Engineer: What surface of the target does this nanobody cover?

Analyst: A mostly helical patch on a DUF2218 domain-containing protein from Alphaproteobacteria, mixing aromatic and charged side chains. The structures and outcomes here are all model predictions, untested by experiment.

Engineer: The target sequence is: MAEPVSTTVTIATEHGSRYLQQLAKHWAHKFATEFDPTHASIVNDEGKGVELDASASQLSIRAFAADAETLAPWRQVVEDHIARFAFREELTFDWTA

The starting nanobody, numbered sequentially rather than by an antibody scheme, is: QVQLVESGGGSVQAGGSLRLSCAASGQTYSIFYMGWFRQAPGKEREGVAALDLFNGGPYYADSVKGRFTVSLDNAKNTVYLQMNSLKPEDTALYYCAAETSGGRTRELSDDYTYWGQGTQVTVSA

In silico complex, binder last:
Amino acid sequence: MAEPVSTTVTIATEHGSRYLQQLAKHWAHKFATEFDPTHASIVNDEGKGVELDASASQLSIRAFAADAETLAPWRQVVEDHIARFAFREELTFDWTA
Amino acid sequence: QVQLVESGGGSVQAGGSLRLSCAASGQTYSIFYMGWFRQAPGKEREGVAALDLFNGGPYYADSVKGRFTVSLDNAKNTVYLQMNSLKPEDTALYYCAAETSGGRTRELSDDYTYWGQGTQVTVSA
């Protein structure tokens, strides 16, 4: 049985709470979502999803999927959406392998 | 990745109305923009109406402003084009398009990545 895979990034930003809430609201019709000002859990019935945690100075993102072939494009989708919400600042995404 | 299926085309007399539908399936969570384009025989494809799914838009071609309305039913992954006061010059093959590249704003440029097969609209004088 293949184990699920994940990748993480931590981004310096003072706006992480805003971004995670925007993402969870944006995908509420596509994924099962739960969120508050510091945490969001977004997952579908295929085991694809993302967990986000915000502090005053950081946004931590963990993207996960059933396998690496699924994870790579999914991570890019997550990154692109966060970058879209972060239109007033430049974010750098240095994901772990 | 994303599949698009248009419906609702047909023939009407000038002054009539039609409502087009475009149902999206596949990785719909990746869509940033959806739009309607049209191509009449012998002409270039042109943008008609579009939505930015991040609460931007709508955008309309000048030739259809006030007559056409684009809208989204997000729960059904379906975009609509309500076409009122139709004119013979609206006759064309109408395409639905979707864009998954999120790094820039789209208006009515036709560089969208995913396309439906089109639905014919014919307006008689």

Where do they meet?

Analyst: In the binder's CDR1, Y29 lies against the target's W27, K30, F31, W74 and V77, and F32 against its D80, H81 and R84. In CDR2, D52 forms a salt bridge with R84, while F54 rests on the target's H26, H81, R84 and F85. Framework residues N74 and N77 hydrogen-bond to the target's K30. Every substitution is in the binder, and each design is built on and compared with the incumbent, the best so far.

Engineer: What happens to binding when the binder carries Y29→S + F32→E + G102→W?

Analyst: Predicted binding deteriorates sharply. Two aromatic contacts in CDR1 give way to polar side chains, and a bulky ring enters CDR3 near the target's R84. No reliable bound arrangement emerges, and the three effects cannot be separated.

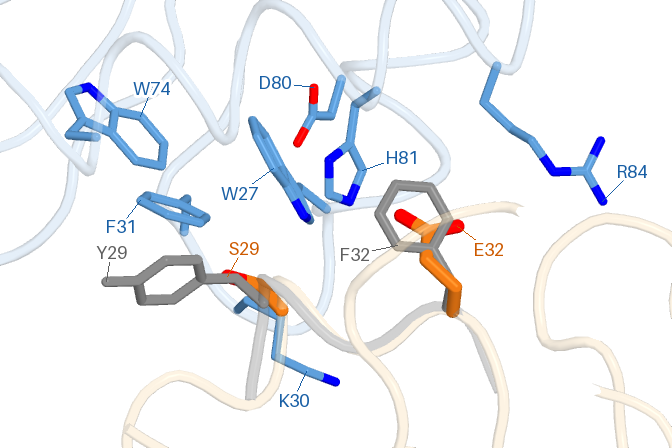
Y29→S and F32→E laid onto the earlier pose near W27, F31, H81 and R84, with old side chains gray, new ones orange and target residues blue. Each close-up shows one of several predicted models, with close polar atoms joined by dashes; the text counts only contacts that most of the models share.

Engineer: Assume G103→K is introduced. Is binding predicted to drop?

Analyst: No, it is predicted to rise, and this becomes the incumbent. Neither glycine nor lysine at this CDR3 position keeps steady contact with the target, so the contacts don't explain the gain.

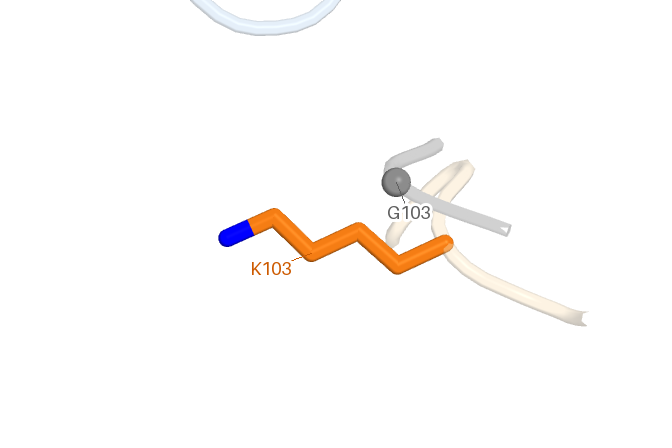
G103→K, with no target residue close enough to be drawn.

Engineer: Is G102→S expected to enhance or reduce affinity?

Analyst: It is expected to enhance it, so S102 joins K103 in the incumbent. Both glycine and serine only graze the target's R84. Serine may restrain the loop a little, but that is an inference.

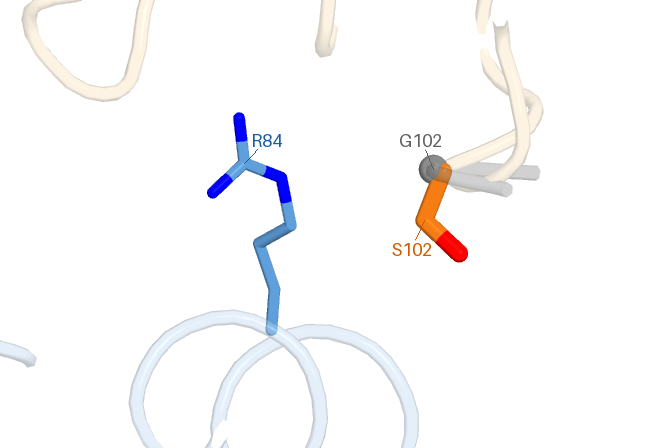
G102→S beside the target's R84.

Engineer: Does binding survive T28→Y intact?

Analyst: No, it is predicted to weaken greatly. Tyrosine leans on the target's K30 as threonine does, and the binder's S30 picks up contact with V77, but the binder's N77 loses its hydrogen bond to K30. The larger ring may disturb how this edge of CDR1 sits.

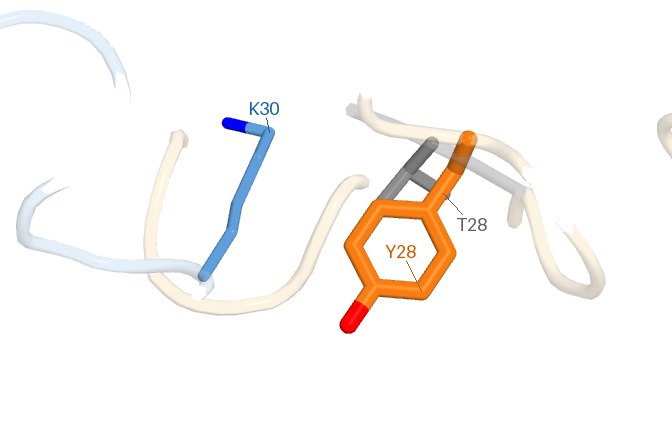
T28→Y beside the target's K30.

Engineer: How does F54→Y alter the way the binder recognises the target?

Analyst: Modelled recognition becomes much worse. Tyrosine keeps the packing against the target's H26, H81, R84 and F85 and adds hydrogen bonds to both histidines, while the binder's S102 gains a backbone hydrogen bond with R84. Those additions don't account for a loss. Perhaps the hydroxyl crowds the site or costs too much to strip of water.

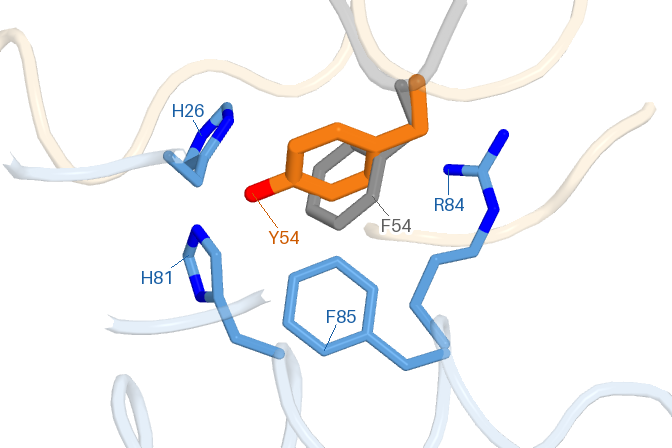
F54→Y among the target's H26, H81, R84 and F85.

Engineer: With Y33→D, how would the binder fare against the incumbent?

Analyst: Likely worse. This CDR1 tyrosine only brushes the target's R84, whereas aspartate forms a salt bridge with it, and the binder's S102 gains contact with D80. Since the binder's D52 already pairs with R84, a second acid may add too little to repay losing the ring.

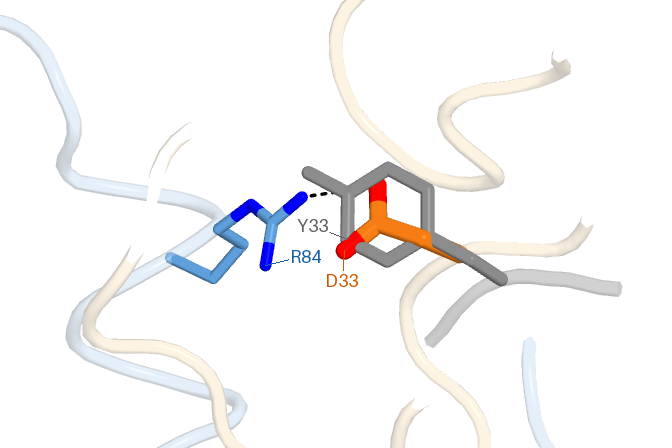
Y33→D beside the target's R84.

Engineer: What does L53→F do to binding?

Analyst: Binding probably stays level, and the incumbent keeps leucine. Either side chain makes only glancing contact with the target's H26, so this CDR2 position seems to have room for a ring but little use for one.

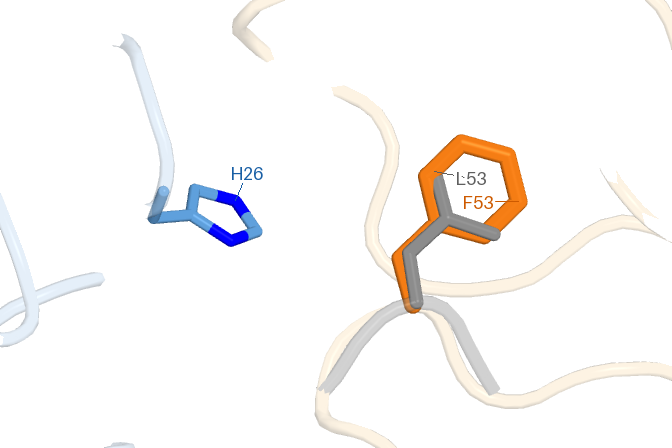
L53→F near the target's H26.

Engineer: Suppose F54→L is introduced. Is binding predicted to fall?

Analyst: No, it is predicted to rise, and L54 is carried forward. Leucine meets the same target residues as phenylalanine: H26, H81, R84 and F85. Given the tyrosine result, I infer that a compact, branched hydrophobe fits this hollow more comfortably than a rigid ring.

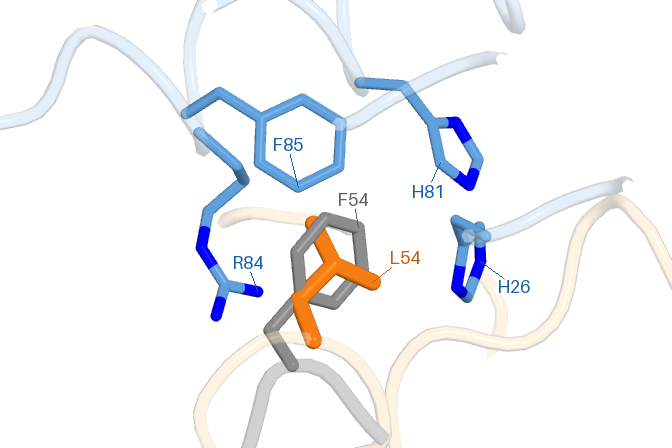
F54→L among the target's H26, H81, R84 and F85.

Engineer: Should we expect Y29→I to raise or lower affinity?

Analyst: The prediction is a large reduction. The incumbent's tyrosine packs against the target's W27, F31, W74 and V77, hydrogen-bonds to K48, and makes backbone hydrogen bonds with W27 and H81. Isoleucine keeps some packing and touches K30, but loses W74, K48 and the backbone bond with W27. The binder's N74 also loses a hydrogen bond to K30. Isoleucine seems too short, and it has no polar tip.

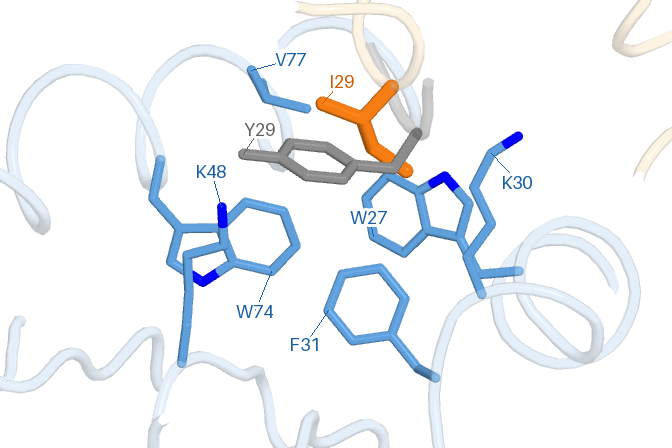
Y29→I among the target's W27, K30, F31, K48, W74 and V77.

Engineer: Does binding hold up under Y29→L?

Analyst: No, modelled binding weakens severely. Leucine retains only the packing on the target's W27 and F31 and the backbone bond with H81, and the binder's L54 loses contact with H81. Taken with isoleucine, this suggests that hydrophobicity alone cannot replace a ring that reaches W74 and a hydroxyl that reaches K48.

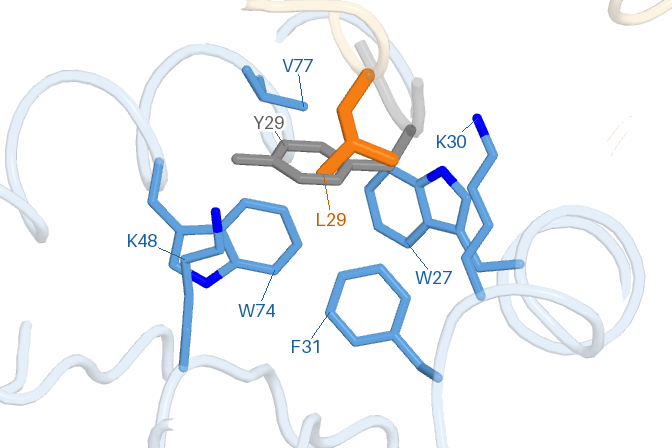
Y29→L among the target's W27, K30, F31, K48, W74 and V77.

Engineer: How does L53→D + L54→F + S102→G change recognition?

Analyst: Predicted recognition is far worse, and the binder finds no dependable placement. L54 gives up its fit in the hollow, and S102 its contacts, which in this incumbent are with the target's D80 and R84. Both substitutions undo earlier gains, so the new charge near H26 cannot be assigned the blame alone.

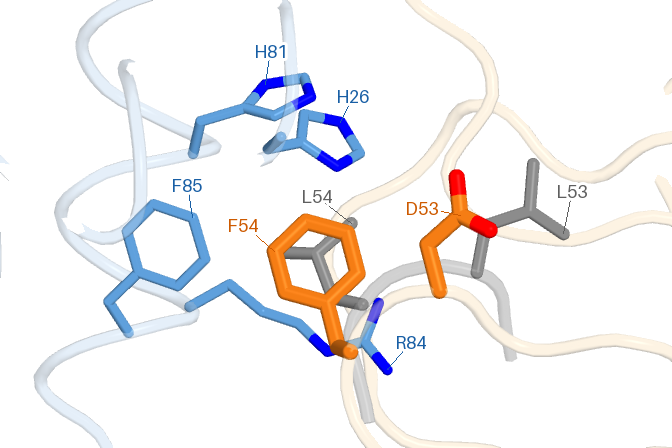
L53→D and L54→F near the target's H26, H81, R84 and F85.

Engineer: Were the binder to carry L54→R, how would it compare with the incumbent?

Analyst: Likely far worse, with no trustworthy complex to inspect. Leucine's snug nonpolar contact is exchanged for a long, positive side chain beside the target's R84. Crowding and charge repulsion are both plausible causes.

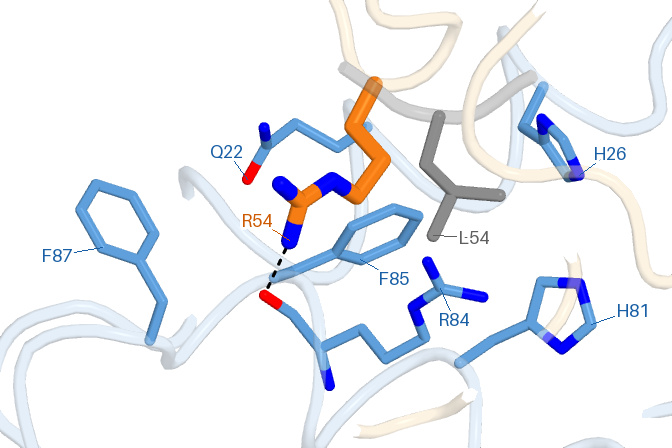
L54→R near the target's Q22, H26, H81, R84, F85 and F87.

Engineer: What happens to binding with S102→D?

Analyst: It probably deteriorates. Serine rests against the target's D80 and R84, while aspartate leaves D80 and scarcely reaches R84. The binder's Y33 also loses a hydrogen bond to R84, though S30 gains contact with V77. Repulsion from D80 may outweigh any attraction to the arginine.

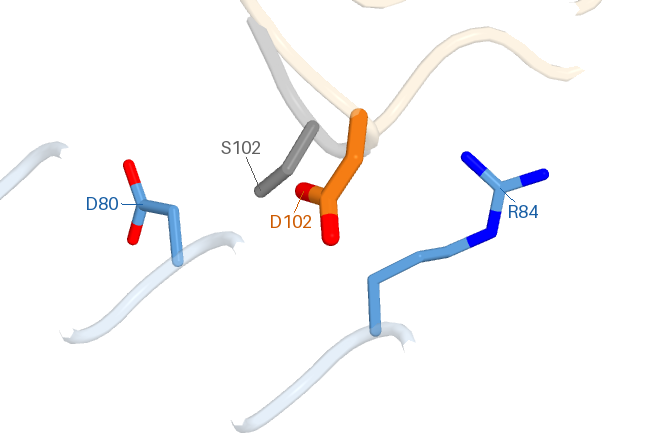
S102→D near the target's D80 and R84.

Engineer: Assume T28→V + F32→E + L53→I are introduced. Is binding predicted to drop?

Analyst: Yes, it is predicted to drop steeply. Valine sits closer against the target's K30 than threonine, and isoleucine, like leucine, only skims H26. Glutamate trades phenylalanine's packing on D80, H81 and R84 for a salt bridge with R84, which also gains contacts from the binder's Y33 and N55. Losing the ring is a plausible cause, but this design doesn't isolate it.

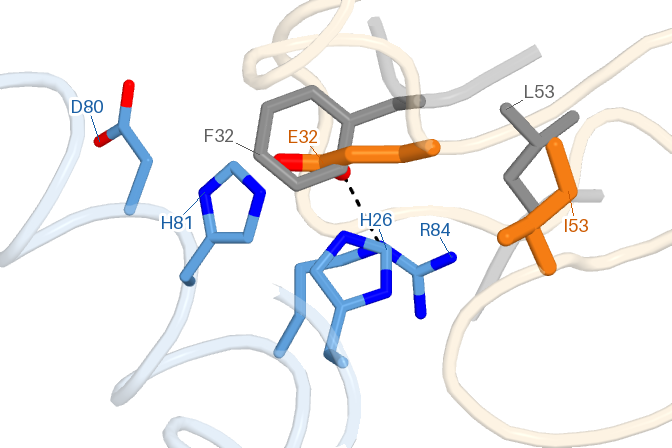
F32→E and L53→I near the target's H26, D80, H81 and R84.

Engineer: Is L54→E expected to be affinity-enhancing or affinity-reducing?

Analyst: It is expected to be strongly reducing, and no convincing bound structure appears. Glutamate could in principle pair with the target's R84, but it replaces leucine's packing against H26, H81 and F85 too. Arginine also fares badly here, so the hollow seems to resist charge of either sign.

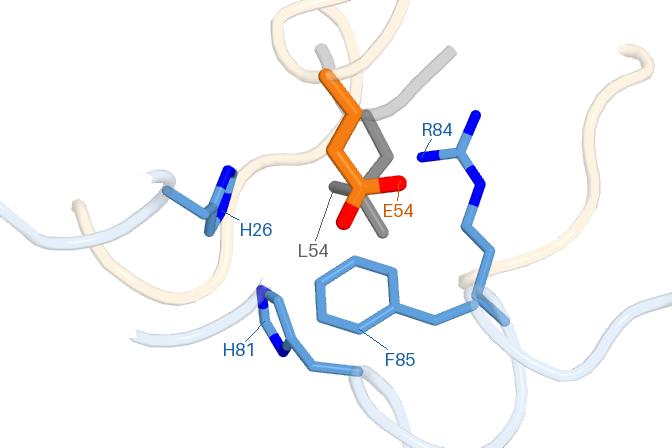
L54→E among the target's H26, H81, R84 and F85.

Engineer: Does binding come through F32→H intact?

Analyst: No, computed binding weakens. Histidine keeps phenylalanine's contacts with the target's D80, H81 and R84 and adds a hydrogen bond to H81. The binder's Y33, L53 and N55 gain contacts as well, so lost contacts don't explain it. A larger, less polar ring may simply cover this helix better.

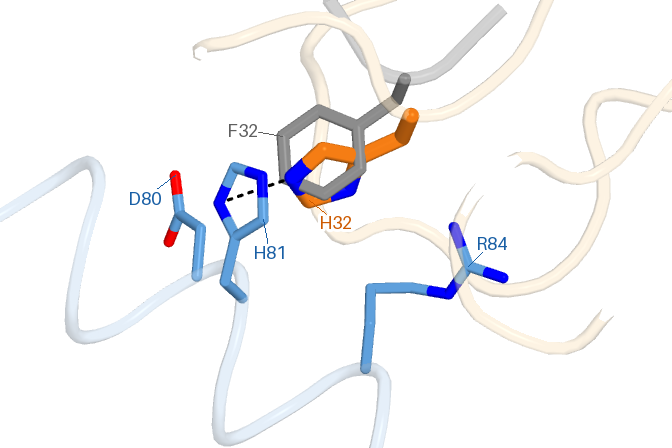
F32→H against the target's D80, H81 and R84.

Engineer: How does L54→A affect recognition?

Analyst: Recognition is predicted to worsen. Alanine loses the target's H81 and hardly reaches H26, R84 and F85, although the binder's L53 gains a backbone hydrogen bond with H26. A methyl group apparently underfills the hollow, which costs less than putting a charge there.

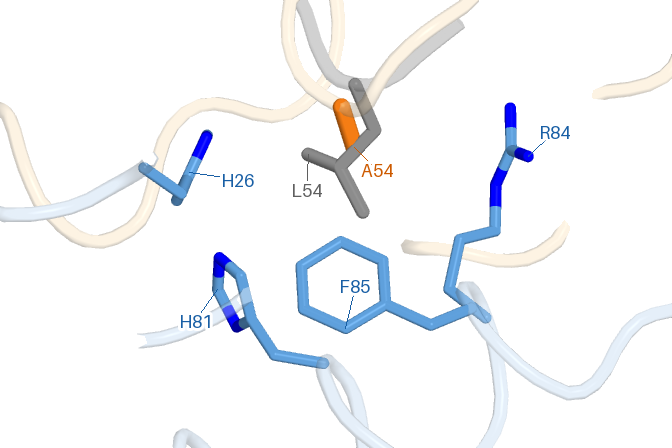
L54→A among the target's H26, H81, R84 and F85.

Engineer: How would N55→T + E99→S + T105→G fare relative to the incumbent?

Analyst: Likely better, and all three are carried forward. Threonine at CDR2 position 55 lightly touches the target's R84, where asparagine has no steady contact. CDR3 positions 99 and 105 have none before or after. The binder's S102 gains a backbone hydrogen bond with R84, and its R104 comes close to that arginine despite their like charges. CDR3 may settle differently, but no single substitution can take the credit.

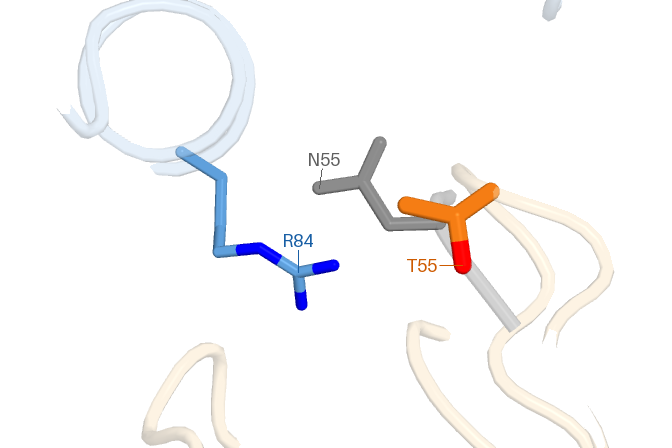
N55→T near the target's R84.

Engineer: What becomes of binding when the binder carries D52→S?

Analyst: Predicted binding deteriorates greatly. Aspartate's salt bridge with the target's R84 disappears, serine makes no lasting contact, and the binder's L54 loses touch with H81. The ion pair probably both attracts the target and helps hold CDR2 in place.

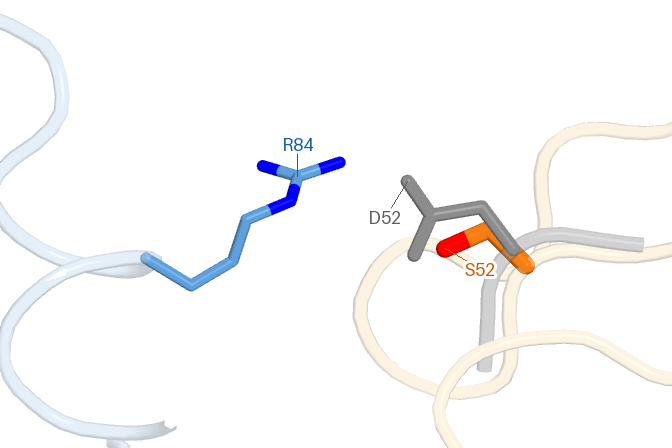
D52→S near the target's R84.

Engineer: Which design is best overall?

Analyst: The one carrying F54→L + N55→T + E99→S + G102→S + G103→K + T105→G. It is predicted to bind far better than the starting nanobody, with a confidently modelled interface.

Its sequence is: QVQLVESGGGSVQAGGSLRLSCAASGQTYSIFYMGWFRQAPGKEREGVAALDLLTGGPYYADSVKGRFTVSLDNAKNTVYLQMNSLKPEDTALYYCAASTSSKRGRELSDDYTYWGQGTQVTVSA

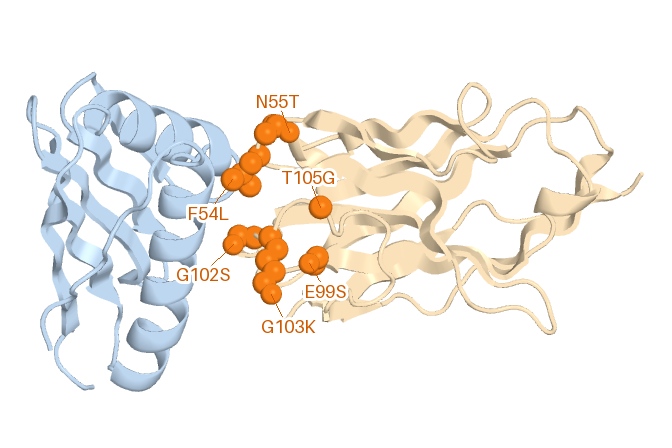
The whole final complex, with the target pale blue, the binder pale orange and side chains that differ from the start as orange spheres.

Engineer: So what does this target want from a binder?

Analyst: The predictions favor tyrosine at binder position 29, spanning the target's W27, F31 and W74 and hydrogen-bonding to K48. They favor phenylalanine at 32 against D80, H81 and R84, aspartate at 52 to pair with R84, and leucine at 54 in the hollow formed by H26, H81, R84 and F85. Around that core, they prefer tyrosine at 33 and small, neutral serine at 102, both contacting R84. Lysine at 103 also helps, for reasons the contacts leave open, while 53 accepts leucine or phenylalanine.

They argue against aliphatic replacements at 29, a bulky tyrosine at 28, and rings, charges or too small a side chain at 54. They also discourage surrounding R84 with more acids: aspartate at 33 or 102 lowers predicted binding. On this surface, an added hydrogen bond or salt bridge does not by itself predict a better design, and side-chain fit appears to matter more.